The target is a DUF1801 domain-containing protein from Leeuwenhoekiella.

Target sequence: MNTTEATNVSEYIAEFPEEVQEKMKLIRSLIKKAAPEATEGISYHMPAYKLNKKPLVYFGGFVNHIGFMPLR

Starting antibody Fv, with heavy (HC) and light (LC) chains each numbered sequentially: VH: EVQLVESGGGLVQPGGSLRLSCAASGFDIDDGAMHWVRQAPGKGLEWVASILPGIGKTSYADSVKGRFTISADTSKNTAYLQMNSLRAEDTAVYYCARDEEFQENDNSDLEYLVYWGQGTLVTVSS VL: DIQMTQSPSSLSASVGDRVTITCRASQSIGNYLAWYQQKPGKAPKLLIYSASSLQSGVPSRFSGSRSGTDFTLTISSLQPEDFATYYCQQSYSSGLALTFGQGTKVEIK

A model of the two together, with the target as the first chain:
Amino acid sequence: MNTTEATNVSEYIAEFPEEVQEKMKLIRSLIKKAAPEATEGISYHMPAYKLNKKPLVYFGGFVNHIGFMPLR
Amino acid sequence: EVQLVESGGGLVQPGGSLRLSCAASGFDIDDGAMHWVRQAPGKGLEWVASILPGIGKTSYADSVKGRFTISADTSKNTAYLQMNSLRAEDTAVYYCARDEEFQENDNSDLEYLVYWGQGTLVTVSS
Amino acid sequence: DIQMTQSPSSLSASVGDRVTITCRASQSIGNYLAWYQQKPGKAPKLLIYSASSLQSGVPSRFSGSRSGTDFTLTISSLQPEDFATYYCQQSYSSGLALTFGQGTKVEIK
Repeated sequence: MNTTEATNVSEYIAEFPEEVQEKMKLIRSLIKKAAPEATEGISYHMPAYKLNKKPLVYFGGFVNHIGFMPLR
Repeated sequence: EVQLVESGGGLVQPGGSLRLSCAASGFDIDDGAMHWVRQAPGKGLEWVASILPGIGKTSYADSVKGRFTISADTSKNTAYLQMNSLRAEDTAVYYCARDEEFQENDNSDLEYLVYWGQGTLVTVSS
Repeated sequence: DIQMTQSPSSLSASVGDRVTITCRASQSIGNYLAWYQQKPGKAPKLLIYSASSLQSGVPSRFSGSRSGTDFTLTISSLQPEDFATYYCQQSYSSGLALTFGQGTKVEIK
């Protein structure tokens, strides 16, 4: 699994095991529903979402779990 | 205008401590990562530490792990480098630097250091 | 750990020369490579990002390219203000880690 070469969120998710991919797709969907105007991309090698050019939330996969990192 | 101003450098004995500050203006340090890069006299650039203040993520070079701590105070828009157990090889000019979030779709934030301070000198000598 | 090896360590050149500097990564890093220029007593200045993209305000005589794990900075016609030390830097590593090459000093002949 090599997520550091991913240039978009679809590529990032694809590097994970299927069970993790399904959870990540759910998180992705929930973010898009909650913040439909946010832009989606890769920042600091993680899926990232920005609203009005400011960071909103990051998510990323680890060995045994998914981290969800909203800004306060 | 983006500006980074380092302070807190000076002369310190081996084993001593020093705290560097990097005051940022023209942007919110919460919006991306802040970096410390050092340069020993006559030598090349060496990455030291980084912080993504918005989520509290930090990273350190092996040469400073356990001795240096990077932190940020977002209310003062300032990053810090606490340096403990200093050694002669820590003698360097310390720069703070900031990447820029590029306005590309899925491939932004590639940690290219666009903004640099002018540096603060740390001398570790008996 | 990813190591970045620059060559040459130094070079001498004349105004108007074409100068090339190479940086080799110890593993694949994609296009996660930047080039910096540093003059004595000054902070580094970003020249090239994403291996080949020219930073705003940088003269077009500077260019970057990639072939596998080999990256090249080219100055098409060296100017007096280009005598400096040049560094490559990778940002491929996860966890915010960065690595610089050891530098290439470009001196007047």

Every structure and binding outcome here is a computed prediction, not a measurement.

## Variant 1: LC position 91

The first replacement is S to L at LC position 91, in CDR-L3, where the backbone hydrogen-bonds to target H45. With leucine in place, the binder is predicted to underperform the parent, the best design so far. No reliable binding pose emerges, so contacts cannot explain the decline. The serine stays.

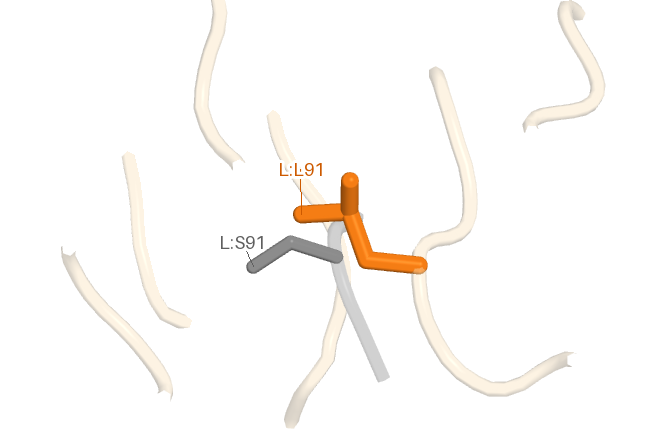
S to L at LC position 91, with the old side chain gray and the new one orange; target residues, blue in these close-ups, are too distant to appear. Dashes in these pictures mark polar contacts in a single prediction; the description keeps to bonds found in a majority of the models.

## Variant 2: HC position 33

HC A33, in CDR-H1, packs against target Y44 and hydrogen-bonds to it through the backbone. Replacing A with N is predicted to be detrimental to binding and is not kept. The model cannot place this variant with confidence. One possibility is that a larger, polar side chain fits poorly so close to the tyrosine.

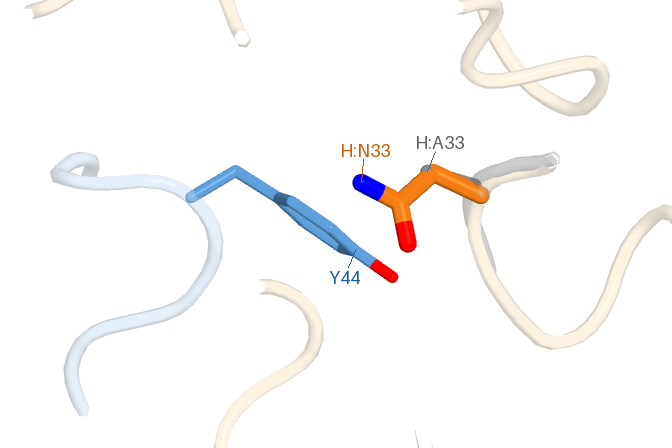
A to N at HC position 33 beside target Y44, with the variant laid onto the parent's pose.

## Variant 3: LC position 28

LC S28, in CDR-L1, only grazes target E5. The short version for S to H at position 28: better binding is predicted. Histidine packs against E5 and hydrogen-bonds to it, although LC Y92 loses a hydrogen bond to target T4. The longer side chain probably supplies a donor where serine falls short. This variant becomes the parent.

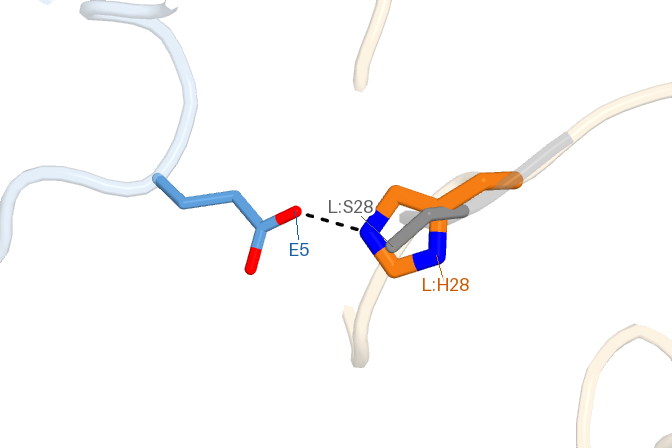
S to H at LC position 28, with target E5.

## Variant 4: HC position 30

HC D30, in CDR-H1, makes faint contact with target P55. With D to P at position 30, the binder is predicted to match the parent, which is retained. Proline merely brushes target P55 and L71, suggesting that this peripheral position contributes little with either residue.

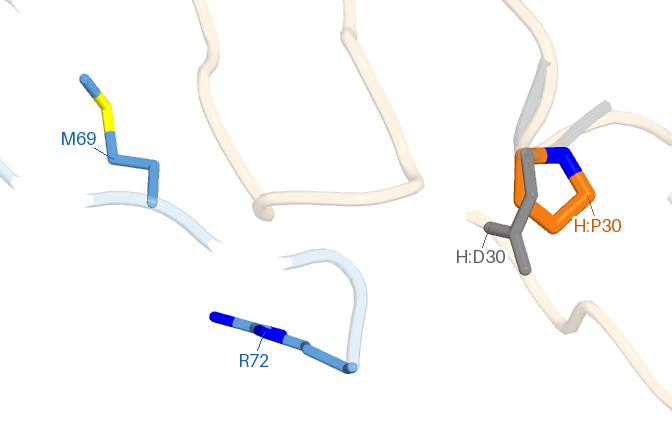
D to P at HC position 30, with target M69 and R72.

## Variant 5: HC position 54

HC G54, in CDR-H2, lies in light contact with target M69. Applied here, G to E is predicted to weaken binding, and the parent stands. The variant has no dependable pose. The nearby target surface is largely nonpolar, so the cost of stripping water from a carboxylate is a plausible cause.

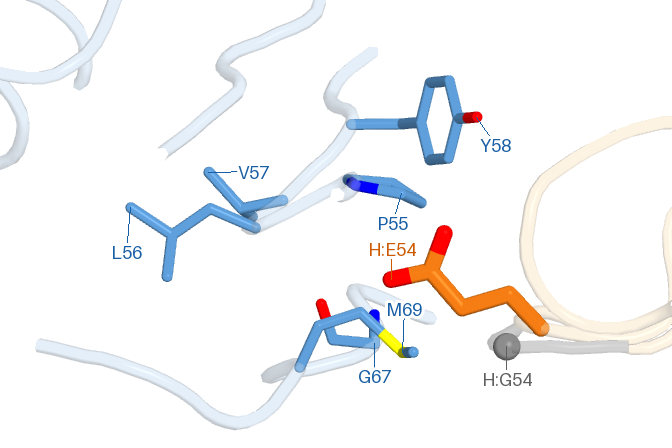
G to E at HC position 54, with target P55, L56, V57, Y58 and M69.

## Variant 6: HC position 106

HC D106, in CDR-H3, skims target E40 and G41. For D to E at position 106, the prediction is little change in binding. Glutamate also reaches target I42, but only lightly, while HC N107 gains packing and a hydrogen bond with target T7. These additions bring no evident advantage, and the aspartate remains.

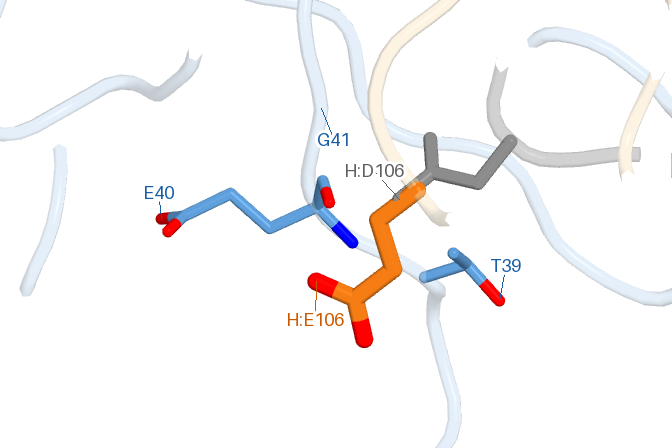
D to E at HC position 106, with target T39, E40 and G41.

## Variant 7: HC position 54

The next replacement is G to F at HC position 54, where glycine offers only its slight contact with target M69. With phenylalanine in place, the binder is predicted to outperform the parent. The ring packs against target P55, L56 and Y58, and neighboring HC I55 gains contact with target M46. Covering this hydrophobic stretch of strand probably accounts for the gain, and the replacement is carried forward.

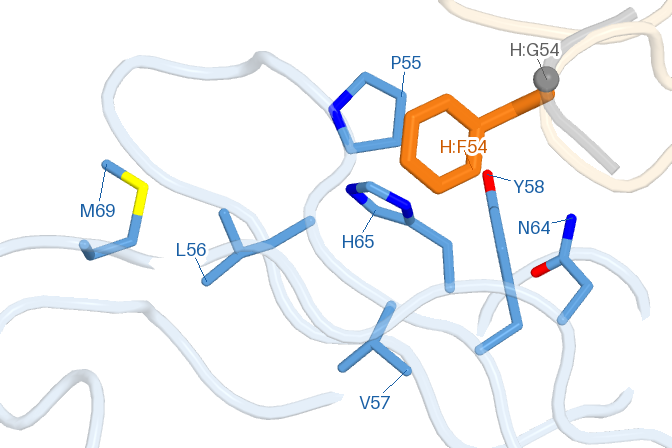
G to F at HC position 54, with target P55, L56, V57, Y58 and M69.

## Variant 8: LC position 91

LC S91 holds target H45 through a backbone hydrogen bond. Applied to this binder, S to N is predicted to be neutral and is not adopted. The bond survives, as befits an interaction that does not use the side chain. HC F54 adds packing on target M69 and LC Y92 a hydrogen bond to target E5, without apparent benefit.

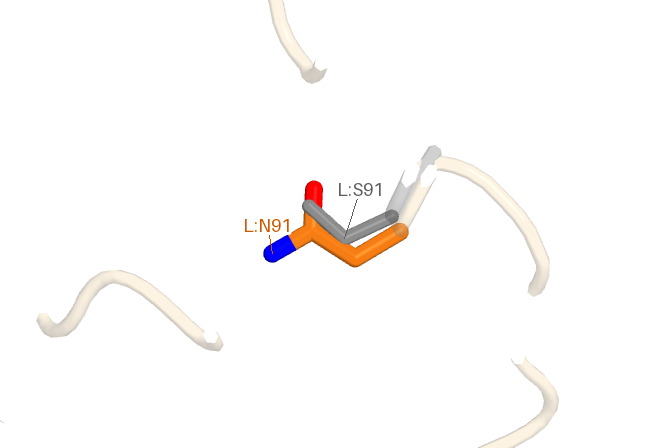
S to N at LC position 91, with no target residue near enough to draw.

## Variant 9: HC position 102

HC F102, in CDR-H3, has no persistent contact with the target. The short version for F to H at position 102: binding is predicted to be stronger. Histidine makes no lasting contact either, and HC D31 loses its packing against target K54. The contacts do not explain the improvement, though an indirect effect on the loop is possible. This variant becomes the parent.

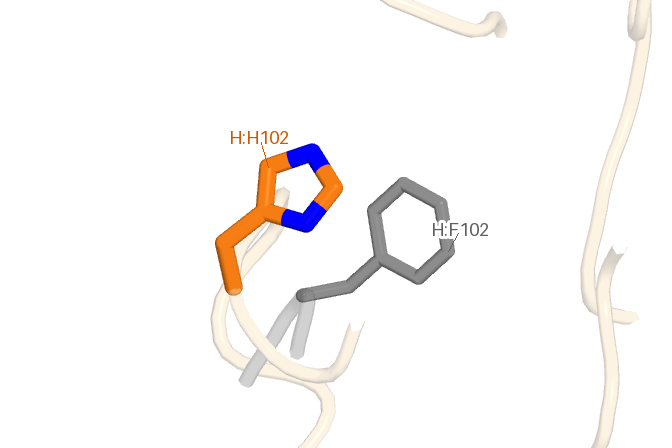
F to H at HC position 102, with the parent laid onto the new pose and no target residue in range.

## Variant 10: HC position 106

In the current parent, HC D106 makes no consistent target contact. With D to P at position 106, predicted binding is about level with the parent's, so the aspartate stays. Proline grazes target I42 and S43, and HC D31 regains its packing on target K54. Tolerance of both glutamate and proline suggests that little depends on this side chain.

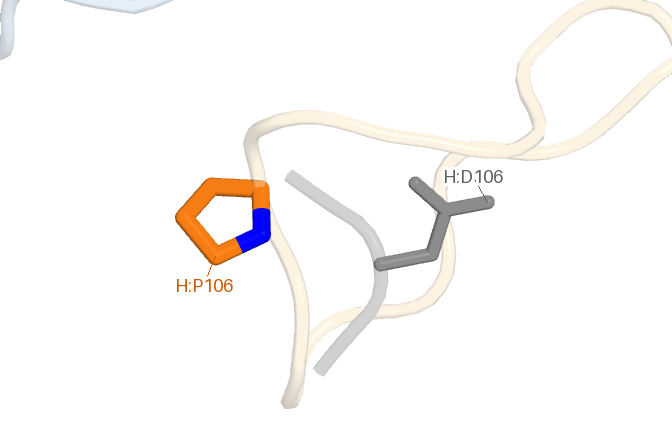
D to P at HC position 106, with the parent laid onto the new pose and no target residue in range.

## Variant 11: HC position 108

HC S108, in CDR-H3, lightly touches target I42 and S43. Replacing S with K is predicted to be beneficial for binding, and the lysine is kept. It packs against target T7 and I42 and hydrogen-bonds to the backbone of target T4 and A6. Lysine seems well suited because its long hydrocarbon stem can pack while its amino group reaches backbone carbonyls.

The rest of the loop may contribute too. HC E101 gains a hydrogen bond to target S43, HC N107 packs on target N8, and HC D109 pairs backbone to backbone with target I42. Meanwhile, HC F54 loses packing on target G67, as does HC D109 on target Y44.

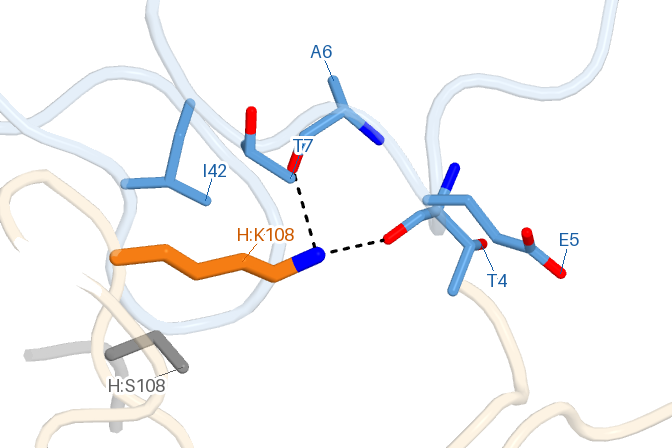
S to K at HC position 108, with target T4, E5, A6, T7 and I42 and the parent laid onto the new pose.

## Variant 12: HC position 54

HC F54 rests on target P55, L56 and Y58. For the reversion F to G at position 54, predicted binding is much weaker. Glycine only brushes target M69, HC I55 loses target M46, and LC Y92 loses its backbone hydrogen bond to target T4. A salt bridge gained between HC D28 and target K54 does not compensate. The ring's packing appears central, and the parent is retained.

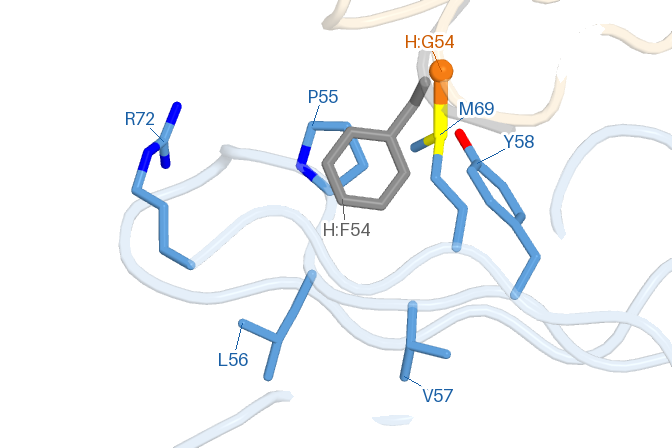
F to G at HC position 54, with target P55, L56, V57, Y58 and M69.

## Variant 13: HC position 31

HC D31, in CDR-H1, forms a salt bridge with target K54 and packs on target P55. With D to L at position 31, the binder is predicted to fall behind the parent. Leucine packs against both residues but cannot pair with the lysine's charge. That pairing is evidently worth more than nonpolar contact here, so the aspartate stays.

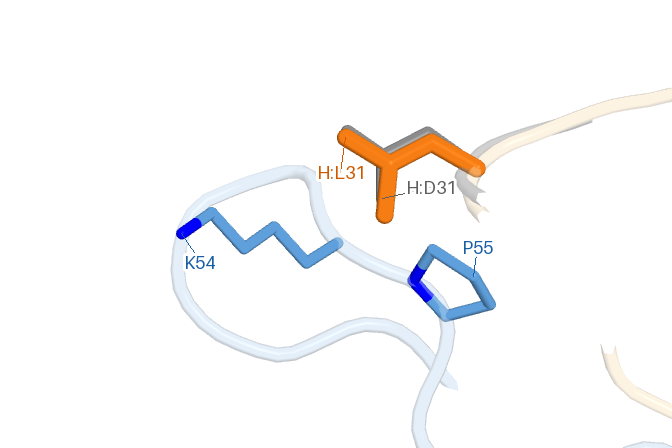
D to L at HC position 31, with target K54 and P55.

## Variant 14: HC position 54

The parent's HC F54 covers target P55, L56 and Y58. Applied to this binder, F to M is predicted to leave binding about unchanged. Methionine packs on P55 and Y58, though not L56, which suggests that hydrophobic bulk matters more than aromaticity. Phenylalanine is retained.

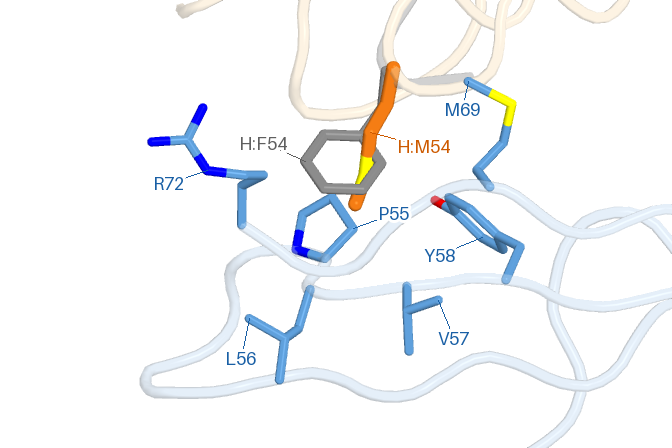
F to M at HC position 54, with target P55, L56, V57, Y58 and M69.

## Variant 15: HC position 54

Another replacement of HC F54, the ring against target P55, L56 and Y58, is F to D. The short version: much worse binding is expected. Aspartate makes only glancing contact with P55 and Y58. It probably both leaves the patch uncovered and puts a charge in nonpolar surroundings, consistent with the glutamate result. The parent stands.

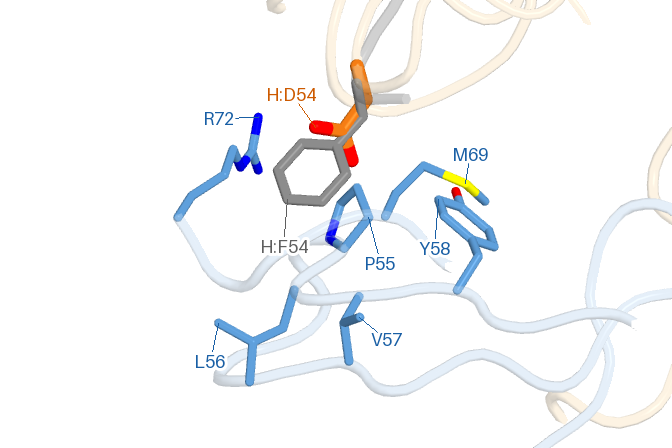
F to D at HC position 54, with target P55, L56, V57, Y58 and M69.

## Variant 16: LC position 91

S to L at LC position 91, whose backbone bonds to target H45, is now applied to the current parent. With leucine in place, the binder is predicted to match the parent, and serine is kept. The backbone bond persists, and HC N105 gains packing on target T7. The same replacement is unfavorable in the starting design, so its effect appears to depend on the rest of the binder.

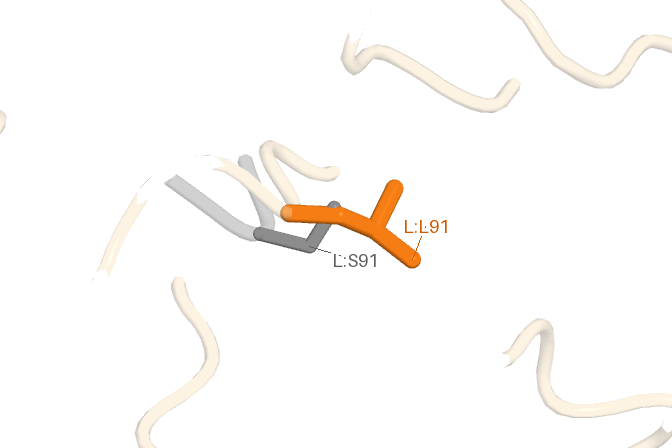
S to L at LC position 91, with no target residue near enough to draw.

## What the predictions favor

The best design is variant 11, which is predicted to bind far better than the starting Fv, with a confidently modelled interface. It carries S to H at LC position 28 and, in the HC, G to F at position 54, F to H at position 102 and S to K at position 108.

Final sequence: VH: EVQLVESGGGLVQPGGSLRLSCAASGFDIDDGAMHWVRQAPGKGLEWVASILPFIGKTSYADSVKGRFTISADTSKNTAYLQMNSLRAEDTAVYYCARDEEHQENDNKDLEYLVYWGQGTLVTVSS VL: DIQMTQSPSSLSASVGDRVTITCRASQHIGNYLAWYQQKPGKAPKLLIYSASSLQSGVPSRFSGSRSGTDFTLTISSLQPEDFATYYCQQSYSSGLALTFGQGTKVEIK

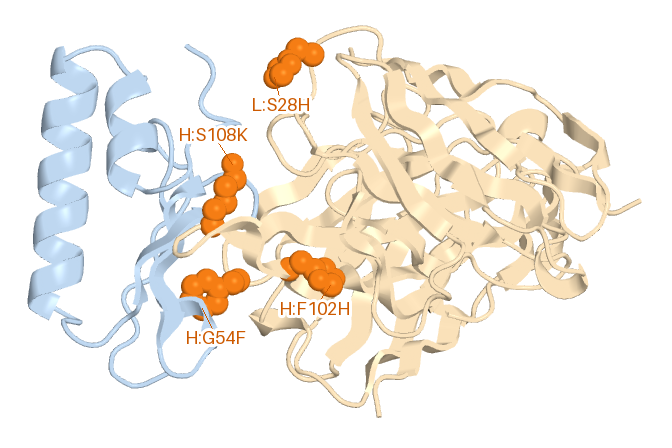
The final complex, with the target pale blue, the binder pale orange and the side chains that differ from the start as orange spheres.

The predictions favor a large hydrophobic side chain, F or M, at HC position 54 against target P55 and Y58, and an acid at HC position 31 to pair with target K54. At the target's N-terminal loop, they favor long hydrogen-bond donors: lysine at HC position 108 for the backbone of T4 and A6, and histidine at LC position 28 for E5. Histidine is also preferred to phenylalanine at HC position 102, for reasons that remain unclear.

Target Y44 is surrounded by HC A33, L52, D99 and E111 and LC L96, while LC Y32 and Y92 hold target T4. Of these binder residues only HC A33 is varied, and the small alanine is favored over asparagine. The replacements tried at HC positions 30 and 106 and LC position 91 offer no predicted gain. The models argue against glycine or an acid at HC position 54, added polar bulk at HC position 33, and trading the salt bridge at HC position 31 for packing alone.